# Nanobody designs against a putative Eimeria 6-phosphogluconate dehydrogenase

Target sequence: MACELGVYGLAVMGVNLALNAASKGFQVCVGNRTPSKVDAALQMAATQGLREKFVGAKDTKEFVENIKRPRRIIMMVQASV

Starting nanobody, numbered sequentially along the chain: QVQLVESGGGLVQSGDSLRLSCTASGRISSFASVGWYRQAPGKRRELVADIFRSGITVYADSVKGRFTISRDNTKDTVYLQMNSLKPEDTAVYYCNAQGPGYSKQYWGKGTQVTVSS

Predicted complex (target, then binder):
């Protein structure tokens, strides 16, 4: 199932953006550098009845492959000073 | 290639219990989650219960206190114990698993549960 957008980076803001998109009916692929954050995001989506809207990805290859073309990706990276 | 096989569905009376089983052809402990969805005629498919690799469980509000999901890793099987069944629980029940790599979801063929009043 191809996701309509992807969110990479699942700290507080990233998860909230993904949940907000899912609450509006979008299929969202979620990925993170640390795999345990993906598990936590899926659990949080499930507690809000949005589990079927989330697709986790174990790495960047899966993340990109799960997103339909043209790909819409939100990267939640911490800015360097 | 993961196959999920549901069993235990049937016709029962209101107040009865049923236990559904979902057996995986692969090692069930490796999946991110395994759970149950249901679809009643004319309704959207809805989550019933989910059990995550961590052991955390989630239930739909409509089944809390009546249904219990559990996992037996030695038999590669997830169970749904359904107590105090109501006519509103009538649906096709589907097993769903999120693969270990997250890239795929697997669905069983479904098993019919019918609760007569």
């Amino acid at each position: 199932m191809a996701c309509e957008l992807g969110v990479y980076g699942l700290a507080v803001m990233g998860v909230n953006l993904a949940l907000n998109a899912a609450s509006k009916g979008f299929q969202v692929c979620v990925g993170n550098r640390t795999p345990s954050k993906v598990d936590a995001a899926l659990q949080m989506a499930a507690t809000q009845g949005l589990r079927e809207k989330f697709v986790g990805a174990k790495d960047t290859k899966e993340f990109v492959e799960n997103i339909k073309r043209p790909r819409r990706i939100i990267m939640m990276v911490q800015a360097s000073v | 290639q993961v196959q999920l096989v549901e069993s235990g569905g049937g016709l029962v009376q209101s107040g009865d219990s049923l236990r559904l089983s979902c057996t995986a052809s692969g090692r069930i402990s490796s999946f991110a989650s395994v759970g149950w969805y249901r679809q009643a005629p004319g309704k959207r498919r809805e989550l019933v219960a989910d059990i995550f690799r961590s052991g955390i469980t989630v239930y739909a509000d409509s089944v809390k206190g009546r249904f219990t999901i559990s996992r037996d890793n030695t038999k590669d099987t997830v169970y749904l114990q359904m107590n105090s069944l109501k006519p509103e629980d009538t649906a096709v029940y589907y097993c769903n698993a999120q693969g270990p790599g997250y890239s795929k979801q697997y669905w069983g063929k479904g098993t019919q549960v019918t609760v007569s009043s």

All structures and effects on binding reported here were computed, and none was measured experimentally.

## The CDR2 and CDR3 loops

The first design made the swaps F52H in CDR2 and Y102S/S103N in CDR3. The starting nanobody had no reliable pose, so the original residues had no assignable partners. The variant came out behind in the prediction. Its placement was also uncertain, leaving no contacts to explain the difference.

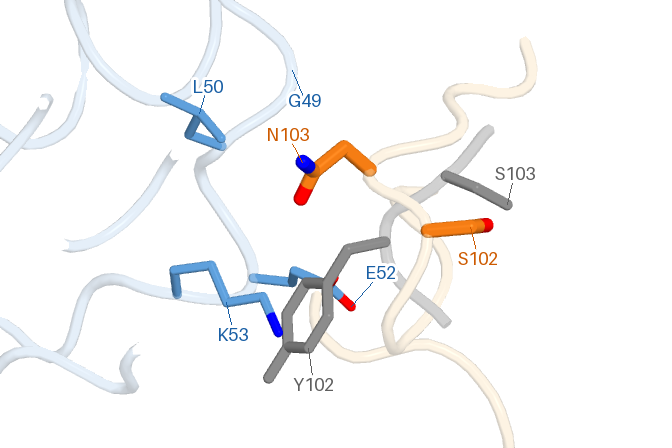
Binder swaps Y102S/S103N near target G49, L50, E52 and K53, with the old binder overlaid on the new pose (old side chains gray, new ones orange, target residues blue). Only one of the repeated predictions is pictured each time, with dashes for its possible hydrogen bonds; the text goes by what most predictions agree on, which may be fewer bonds.

I56T/P100Y was also made in the starting sequence, where neither position had a defined contact. This design was far more likely to bind, by the model, and became the parent sequence. Binder T56 rested against target Q43. Binder Y100 lay along target G56, A57 and K58, hydrogen-bonded to target D39, and formed a backbone hydrogen bond with target N66. A broad ring with a polar tip plausibly anchored CDR3, although the swaps were not tested separately.

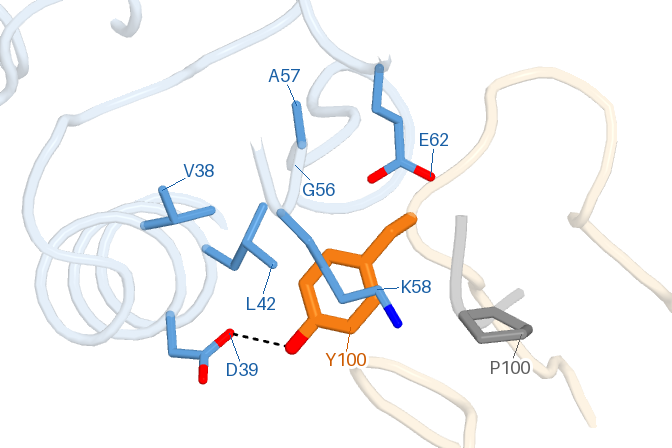
Binder P100Y near target D39, G56, A57 and K58, with the old binder overlaid on the new pose.

## Around target R51

D50E/S54L altered CDR2, where D50 formed a salt bridge with target R51 and S54 grazed target Q43. Predicted affinity was much lower. Binder E50 kept the bridge and L54 met target D39 and A40, but framework Y37 and R45 lost target E52, and L47 lost target A46. Despite some new hydrogen bonds, the longer side chains may have displaced the framework from the target.

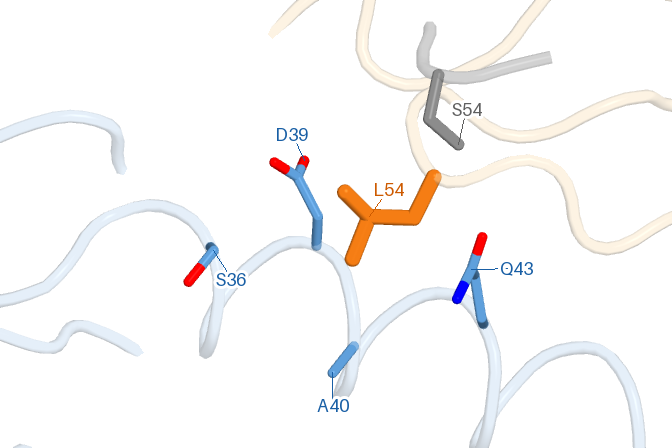
Binder S54L with target S36, D39, A40 and Q43.

A32M/D50G replaced a CDR1 alanine in light contact with target L42 and R51, along with the aspartate paired with that arginine. The pair was predicted to destabilize the complex greatly, and no dependable pose remained. Losing the charge partner of target R51 was a likely cause, though the bulkier methionine could have contributed.

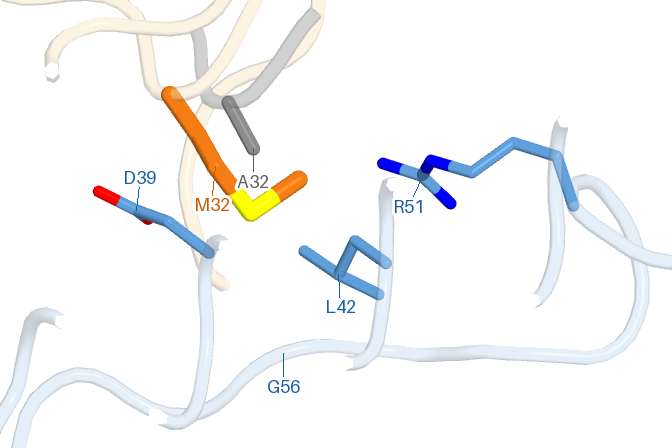
Binder A32M with target D39, L42, R51 and G56.

In T56I/Q98R, the outgoing threonine had touched target Q43 and the glutamine had lain against target R51. The design fell far behind the parent sequence in the prediction. Binder I56 still met target Q43, while R98 formed a salt bridge with target E52 but sat close to the like-charged R51. Binder D50 lost its bridge to R51, and framework contacts with target A46 and E52 thinned, suggesting that the added arginine disturbed an existing charge network.

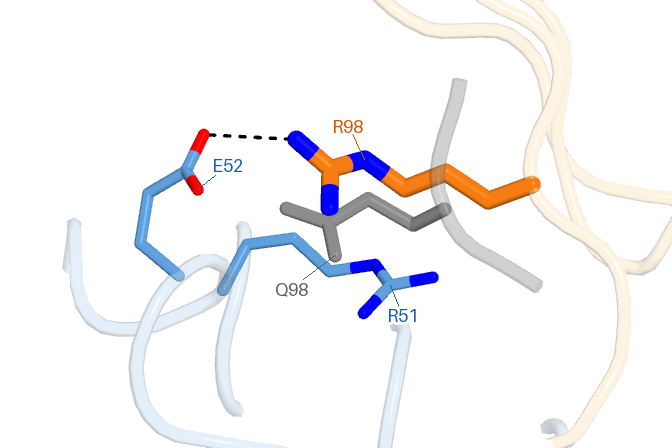
Binder Q98R with target R51 and E52.

S33D/F52E/V58S changed a serine hydrogen-bonded to target R51, a phenylalanine lying against target L42, Q43, A46 and R51, and a valine touching target A46 and T47. By the model, binding became much less likely. The variant could not be placed reliably. Acidic groups might seem suited to an arginine's surroundings, but these swaps also stripped nonpolar cover from the target helix, which probably mattered more.

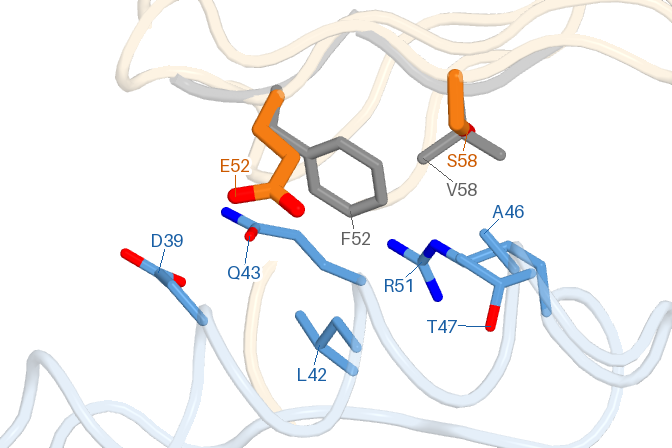
Binder F52E/V58S near target L42, Q43, A46, T47 and R51, with the variant overlaid on the earlier design's pose.

D50N/R53P replaced the salt-bridge partner of target R51 and an arginine that brushed target K58. A large drop in predicted affinity followed. Binder N50 only skimmed target A46 and R51, P53 had no persistent partner, and framework W107 lost target E52. Asparagine resembles aspartate in shape, so the result pointed to a need for the charge, although proline may also have distorted CDR2.

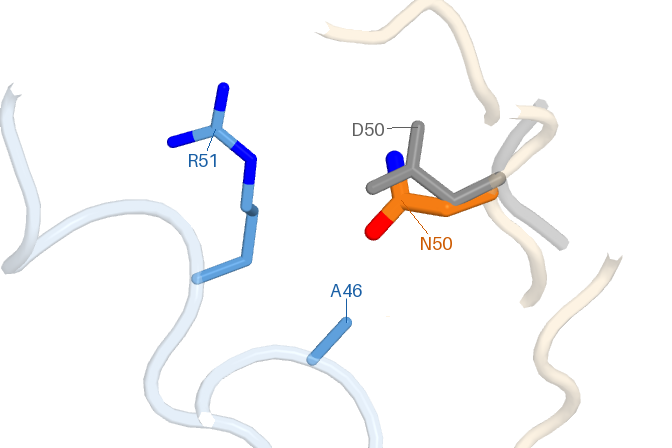
Binder D50N with target A46 and R51.

## CDR3 and the target strand

Q98K/Y102V/K104N altered three CDR3 residues. Q98 had touched target R51, Y102 had contacted target M1, A2 and N66, and K104 had no stable partner. The design came out ahead in the prediction and became the parent sequence. Binder K98 reached both target R51 and E52, and N104 remained free. Binder V102 kept the tyrosine's contacts, including a backbone hydrogen bond to target N66, and added target V55.

The compact valine may have let the loop settle against the target strand, where binder G101 now bonded backbone to backbone with target G56. That bond had also appeared in poorer designs, however, and binder F52 and Y100 gave up their links to target R51 and N66, respectively. No single swap could be credited.

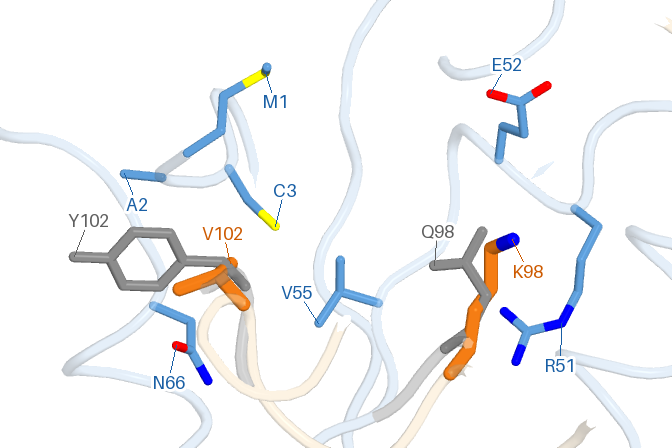
Binder Q98K/Y102V with target M1, A2, R51, E52, V55 and N66.

D50G/Y100S/G101A changed the aspartate paired with target R51, the tyrosine contacting target D39, G56 and K58, and the glycine bonded to target G56. The model rated this design far less likely to bind and found no trustworthy pose. Removing the salt bridge and the ring together probably weakened separate anchors, which obscured any effect of the alanine.

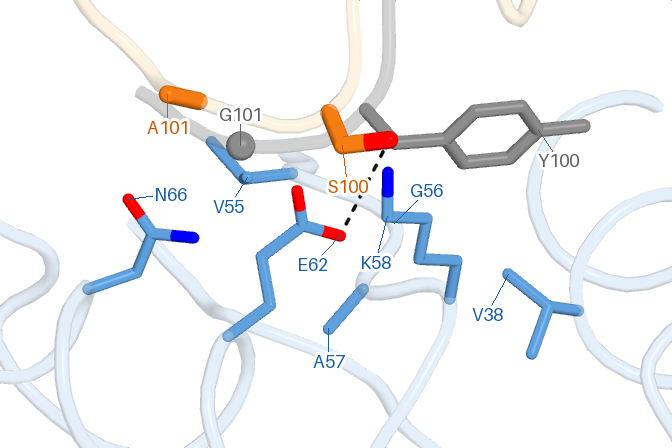
Binder Y100S/G101A with target V55, G56, A57, K58 and E62.

S54R/Y100D replaced the serine at the edge of target Q43 and that same tyrosine. Predicted affinity was lower. Binder R54 made only glancing contact with target D39. Binder D100 still touched target K58, but lacked the tyrosine's links to target D39 and G56 and approached the acidic E62. Lost ring contact and charge repulsion were both plausible costs.

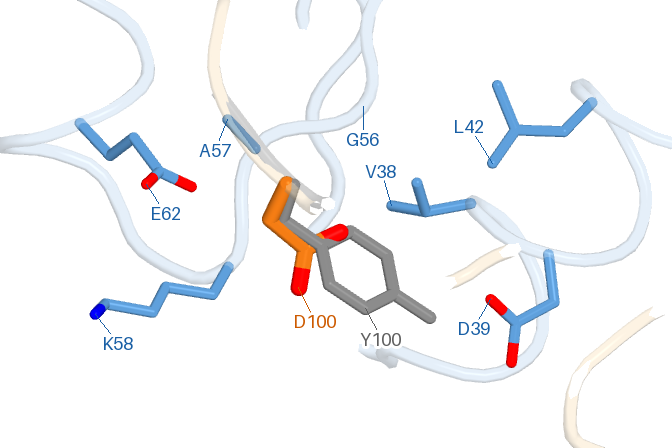
Binder Y100D with target D39, G56, K58 and E62.

K98R/V102P exchanged the lysine beside target R51 and E52 and the valine touching target M1, A2, V55 and N66. The prediction placed it far behind the parent sequence. Binder R98 again lay close to the positive charge of target R51. Binder P102 gained a backbone hydrogen bond with target M1 but lost V55 and the bond to N66, while binder R53 lost a salt bridge to target D39. Since lysine is also positive, any penalty at 98 may have reflected arginine's bulkier head and its placement.

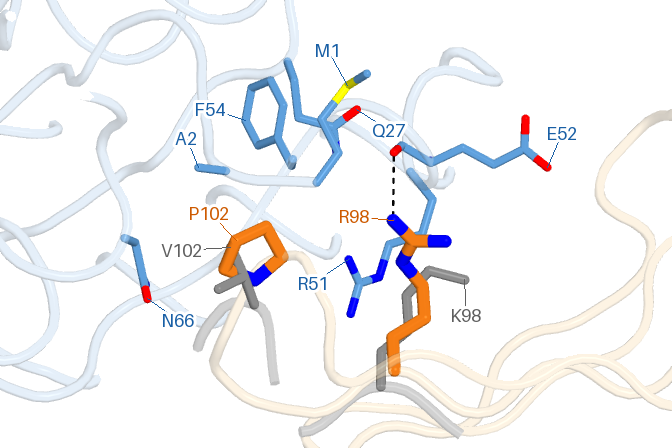
Binder K98R/V102P with target M1, A2, R51, E52 and N66.

## The target helix and its neighbors

F52I/V58L exchanged hydrophobic CDR2 residues that together covered target L42, Q43, A46 and T47. The swaps were predicted to destabilize the complex substantially. Binder I52 no longer reached target A46, and L58 made only faint contacts, with none to target T47. Framework L47 also lost target A46, and R45 lost its bridge to target E52, although new hydrogen bonds formed elsewhere. This surface appeared to require a particular shape as well as nonpolar character.

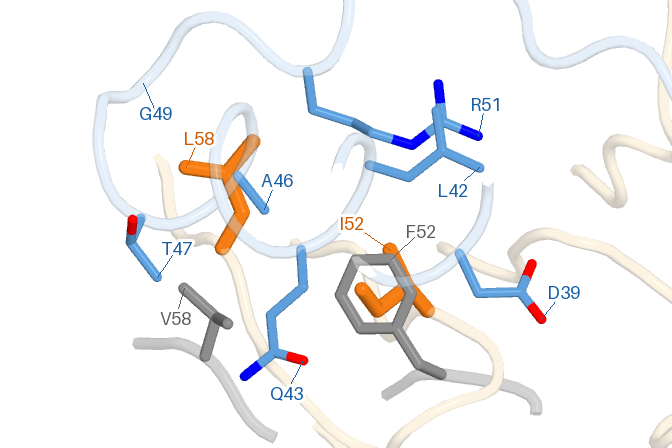
Binder F52I/V58L with target L42, Q43, A46 and T47.

A32I/S54D changed two loosely engaged residues, an alanine near target D39, L42 and R51 and a serine near target Q43. Predicted affinity was higher, and this became the parent sequence. Binder I32 settled against target L42, D54 hydrogen-bonded to target Q43, and Y100 regained target A57. Each swap seemed to firm up a marginal contact with matching chemistry, pairing nonpolar groups at one site and an acceptor with an amide at the other.

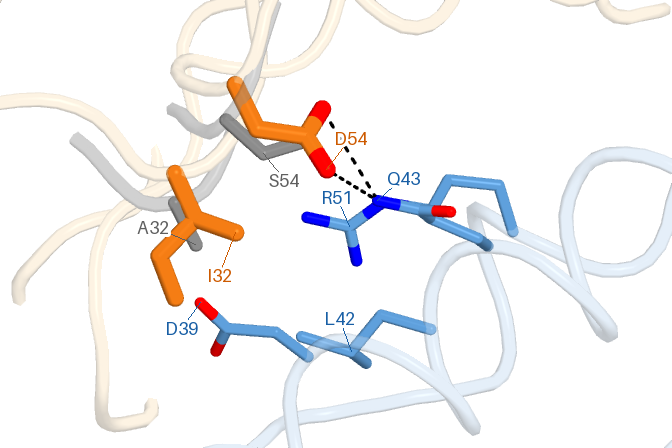
Binder A32I/S54D with target D39, L42, Q43 and R51.

F52Y/D54S added a hydroxyl to the ring covering target L42, Q43 and A46 and removed the aspartate bonded to Q43. This design was less likely to bind, by the model. Binder Y52 hydrogen-bonded to target R51 and the L42 backbone but lost A46, and S54 only brushed target Q43. The salt bridge from binder D50 to target R51 disappeared, so the new hydrogen bonds may have come at the expense of better interactions.

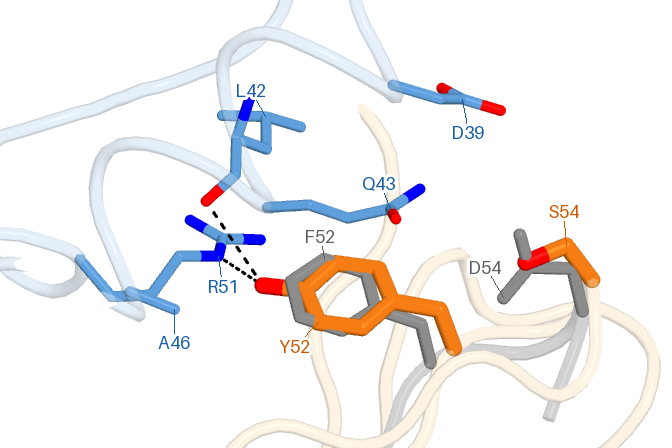
Binder F52Y/D54S with target L42, Q43, A46 and R51.

S33F/G101M enlarged the serine hydrogen-bonded to target R51 and the glycine bonded to the target G56 backbone. It came out far behind in the prediction. Binder F33 contacted target L42, A46 and R51, and M101 reached target E62, but both original hydrogen bonds were gone. Target R51 found new partners in binder Y37 and N96, while binder V58 lost target A46 and V102 lost its bond to target N66. The added bulk probably forced closely fitted regions to rearrange.

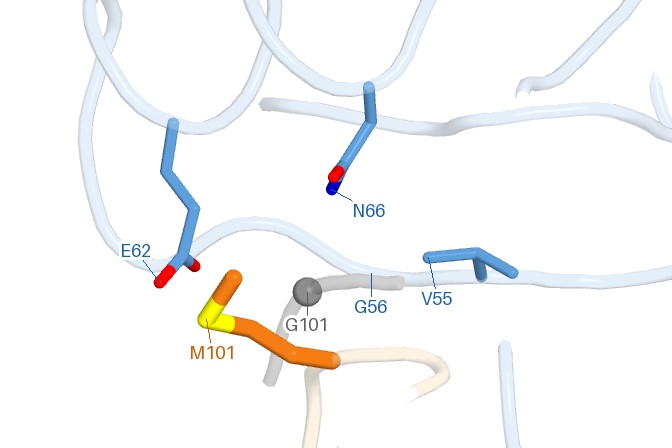
Binder G101M with target V55, G56, E62 and N66.

S33A/F52Y removed the hydroxyl bonded to target R51 and added one to the ring over target L42, Q43 and A46. Predicted affinity fell sharply. Binder A33 had no lasting contact, and Y52 again bonded to the target L42 backbone while losing A46. Binder D54 lost its bond to target Q43, and V102 lost target M1. The drop exceeded that of the other F52Y design, consistent with a role for the serine, though not isolating it.

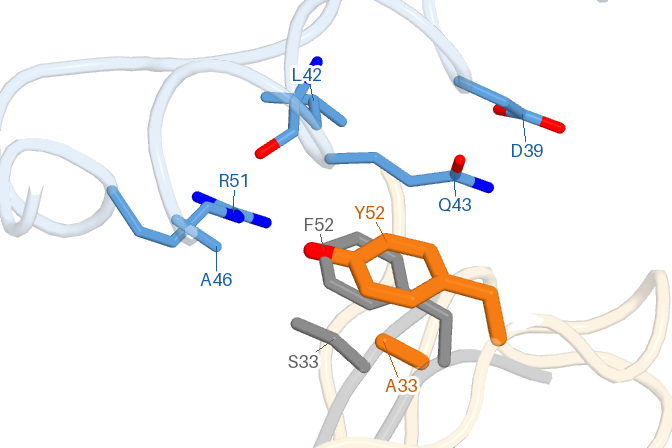
Binder S33A/F52Y with target L42, Q43, A46 and R51.

T57L/V102P replaced a CDR2 threonine with no steady partner and the CDR3 valine contacting target M1, V55 and N66. The model made binding far less likely. Binder L57 also stayed clear of the target, while P102 kept target M1 and N66 but again lost V55 and the backbone hydrogen bond. Proline, which is rigid and lacks a backbone NH, was the likelier cause, although an indirect effect of the leucine was not excluded.

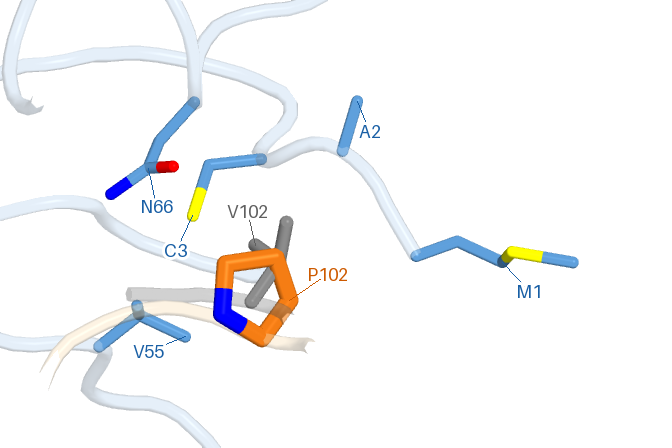
Binder V102P with target M1, A2, V55 and N66.

## The interface as a whole

The best design carried A32I/S54D/I56T/Q98K/P100Y/Y102V/K104N. It came out far ahead of the starting nanobody in the prediction, with a confidently modelled interface.

Final sequence: QVQLVESGGGLVQSGDSLRLSCTASGRISSFISVGWYRQAPGKRRELVADIFRDGTTVYADSVKGRFTISRDNTKDTVYLQMNSLKPEDTAVYYCNAKGYGVSNQYWGKGTQVTVSS

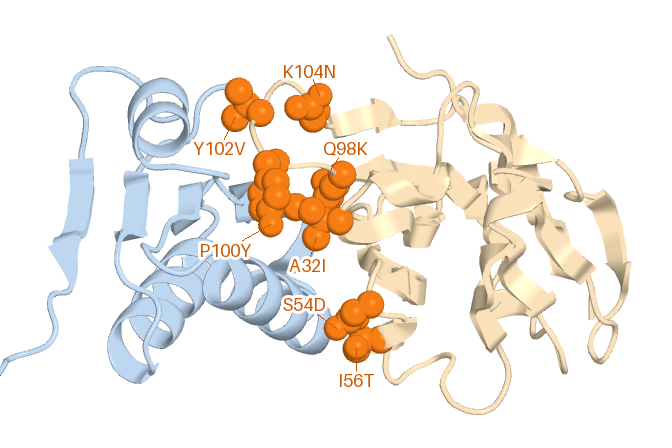
The final complex, with the target pale blue, the binder pale orange and side chains that differ from the start shown as orange spheres.

The predictions favored a binder that met target R51 with a short acid at 50 and a small hydroxyl at 33, with lysine at 98 alongside. Framework Y37, R45 and W107 engaged target E52. Along the target helix, they favored fitted nonpolar side chains (binder I32, L47, F52 and V58) over target L42, A46 and T47. Polar partners completed this face, with binder D54 and T56 at target Q43 and binder R53 at target D39. In CDR3, the preferred pattern was tyrosine at 100 spanning target V38, D39 and G56 to K58, glycine at 101 against the target strand, and valine at 102 beside target M1, V55 and N66.

Because swaps were always combined, individual preferences remained inferences. The predictions disfavored designs that neutralized or lengthened D50, replaced S33 or F52, shrank Y100, enlarged G101, or placed arginine at 98 or proline at 102. New contacts generally did not compensate for disturbing the pairing with target R51 or the close fit over target A46.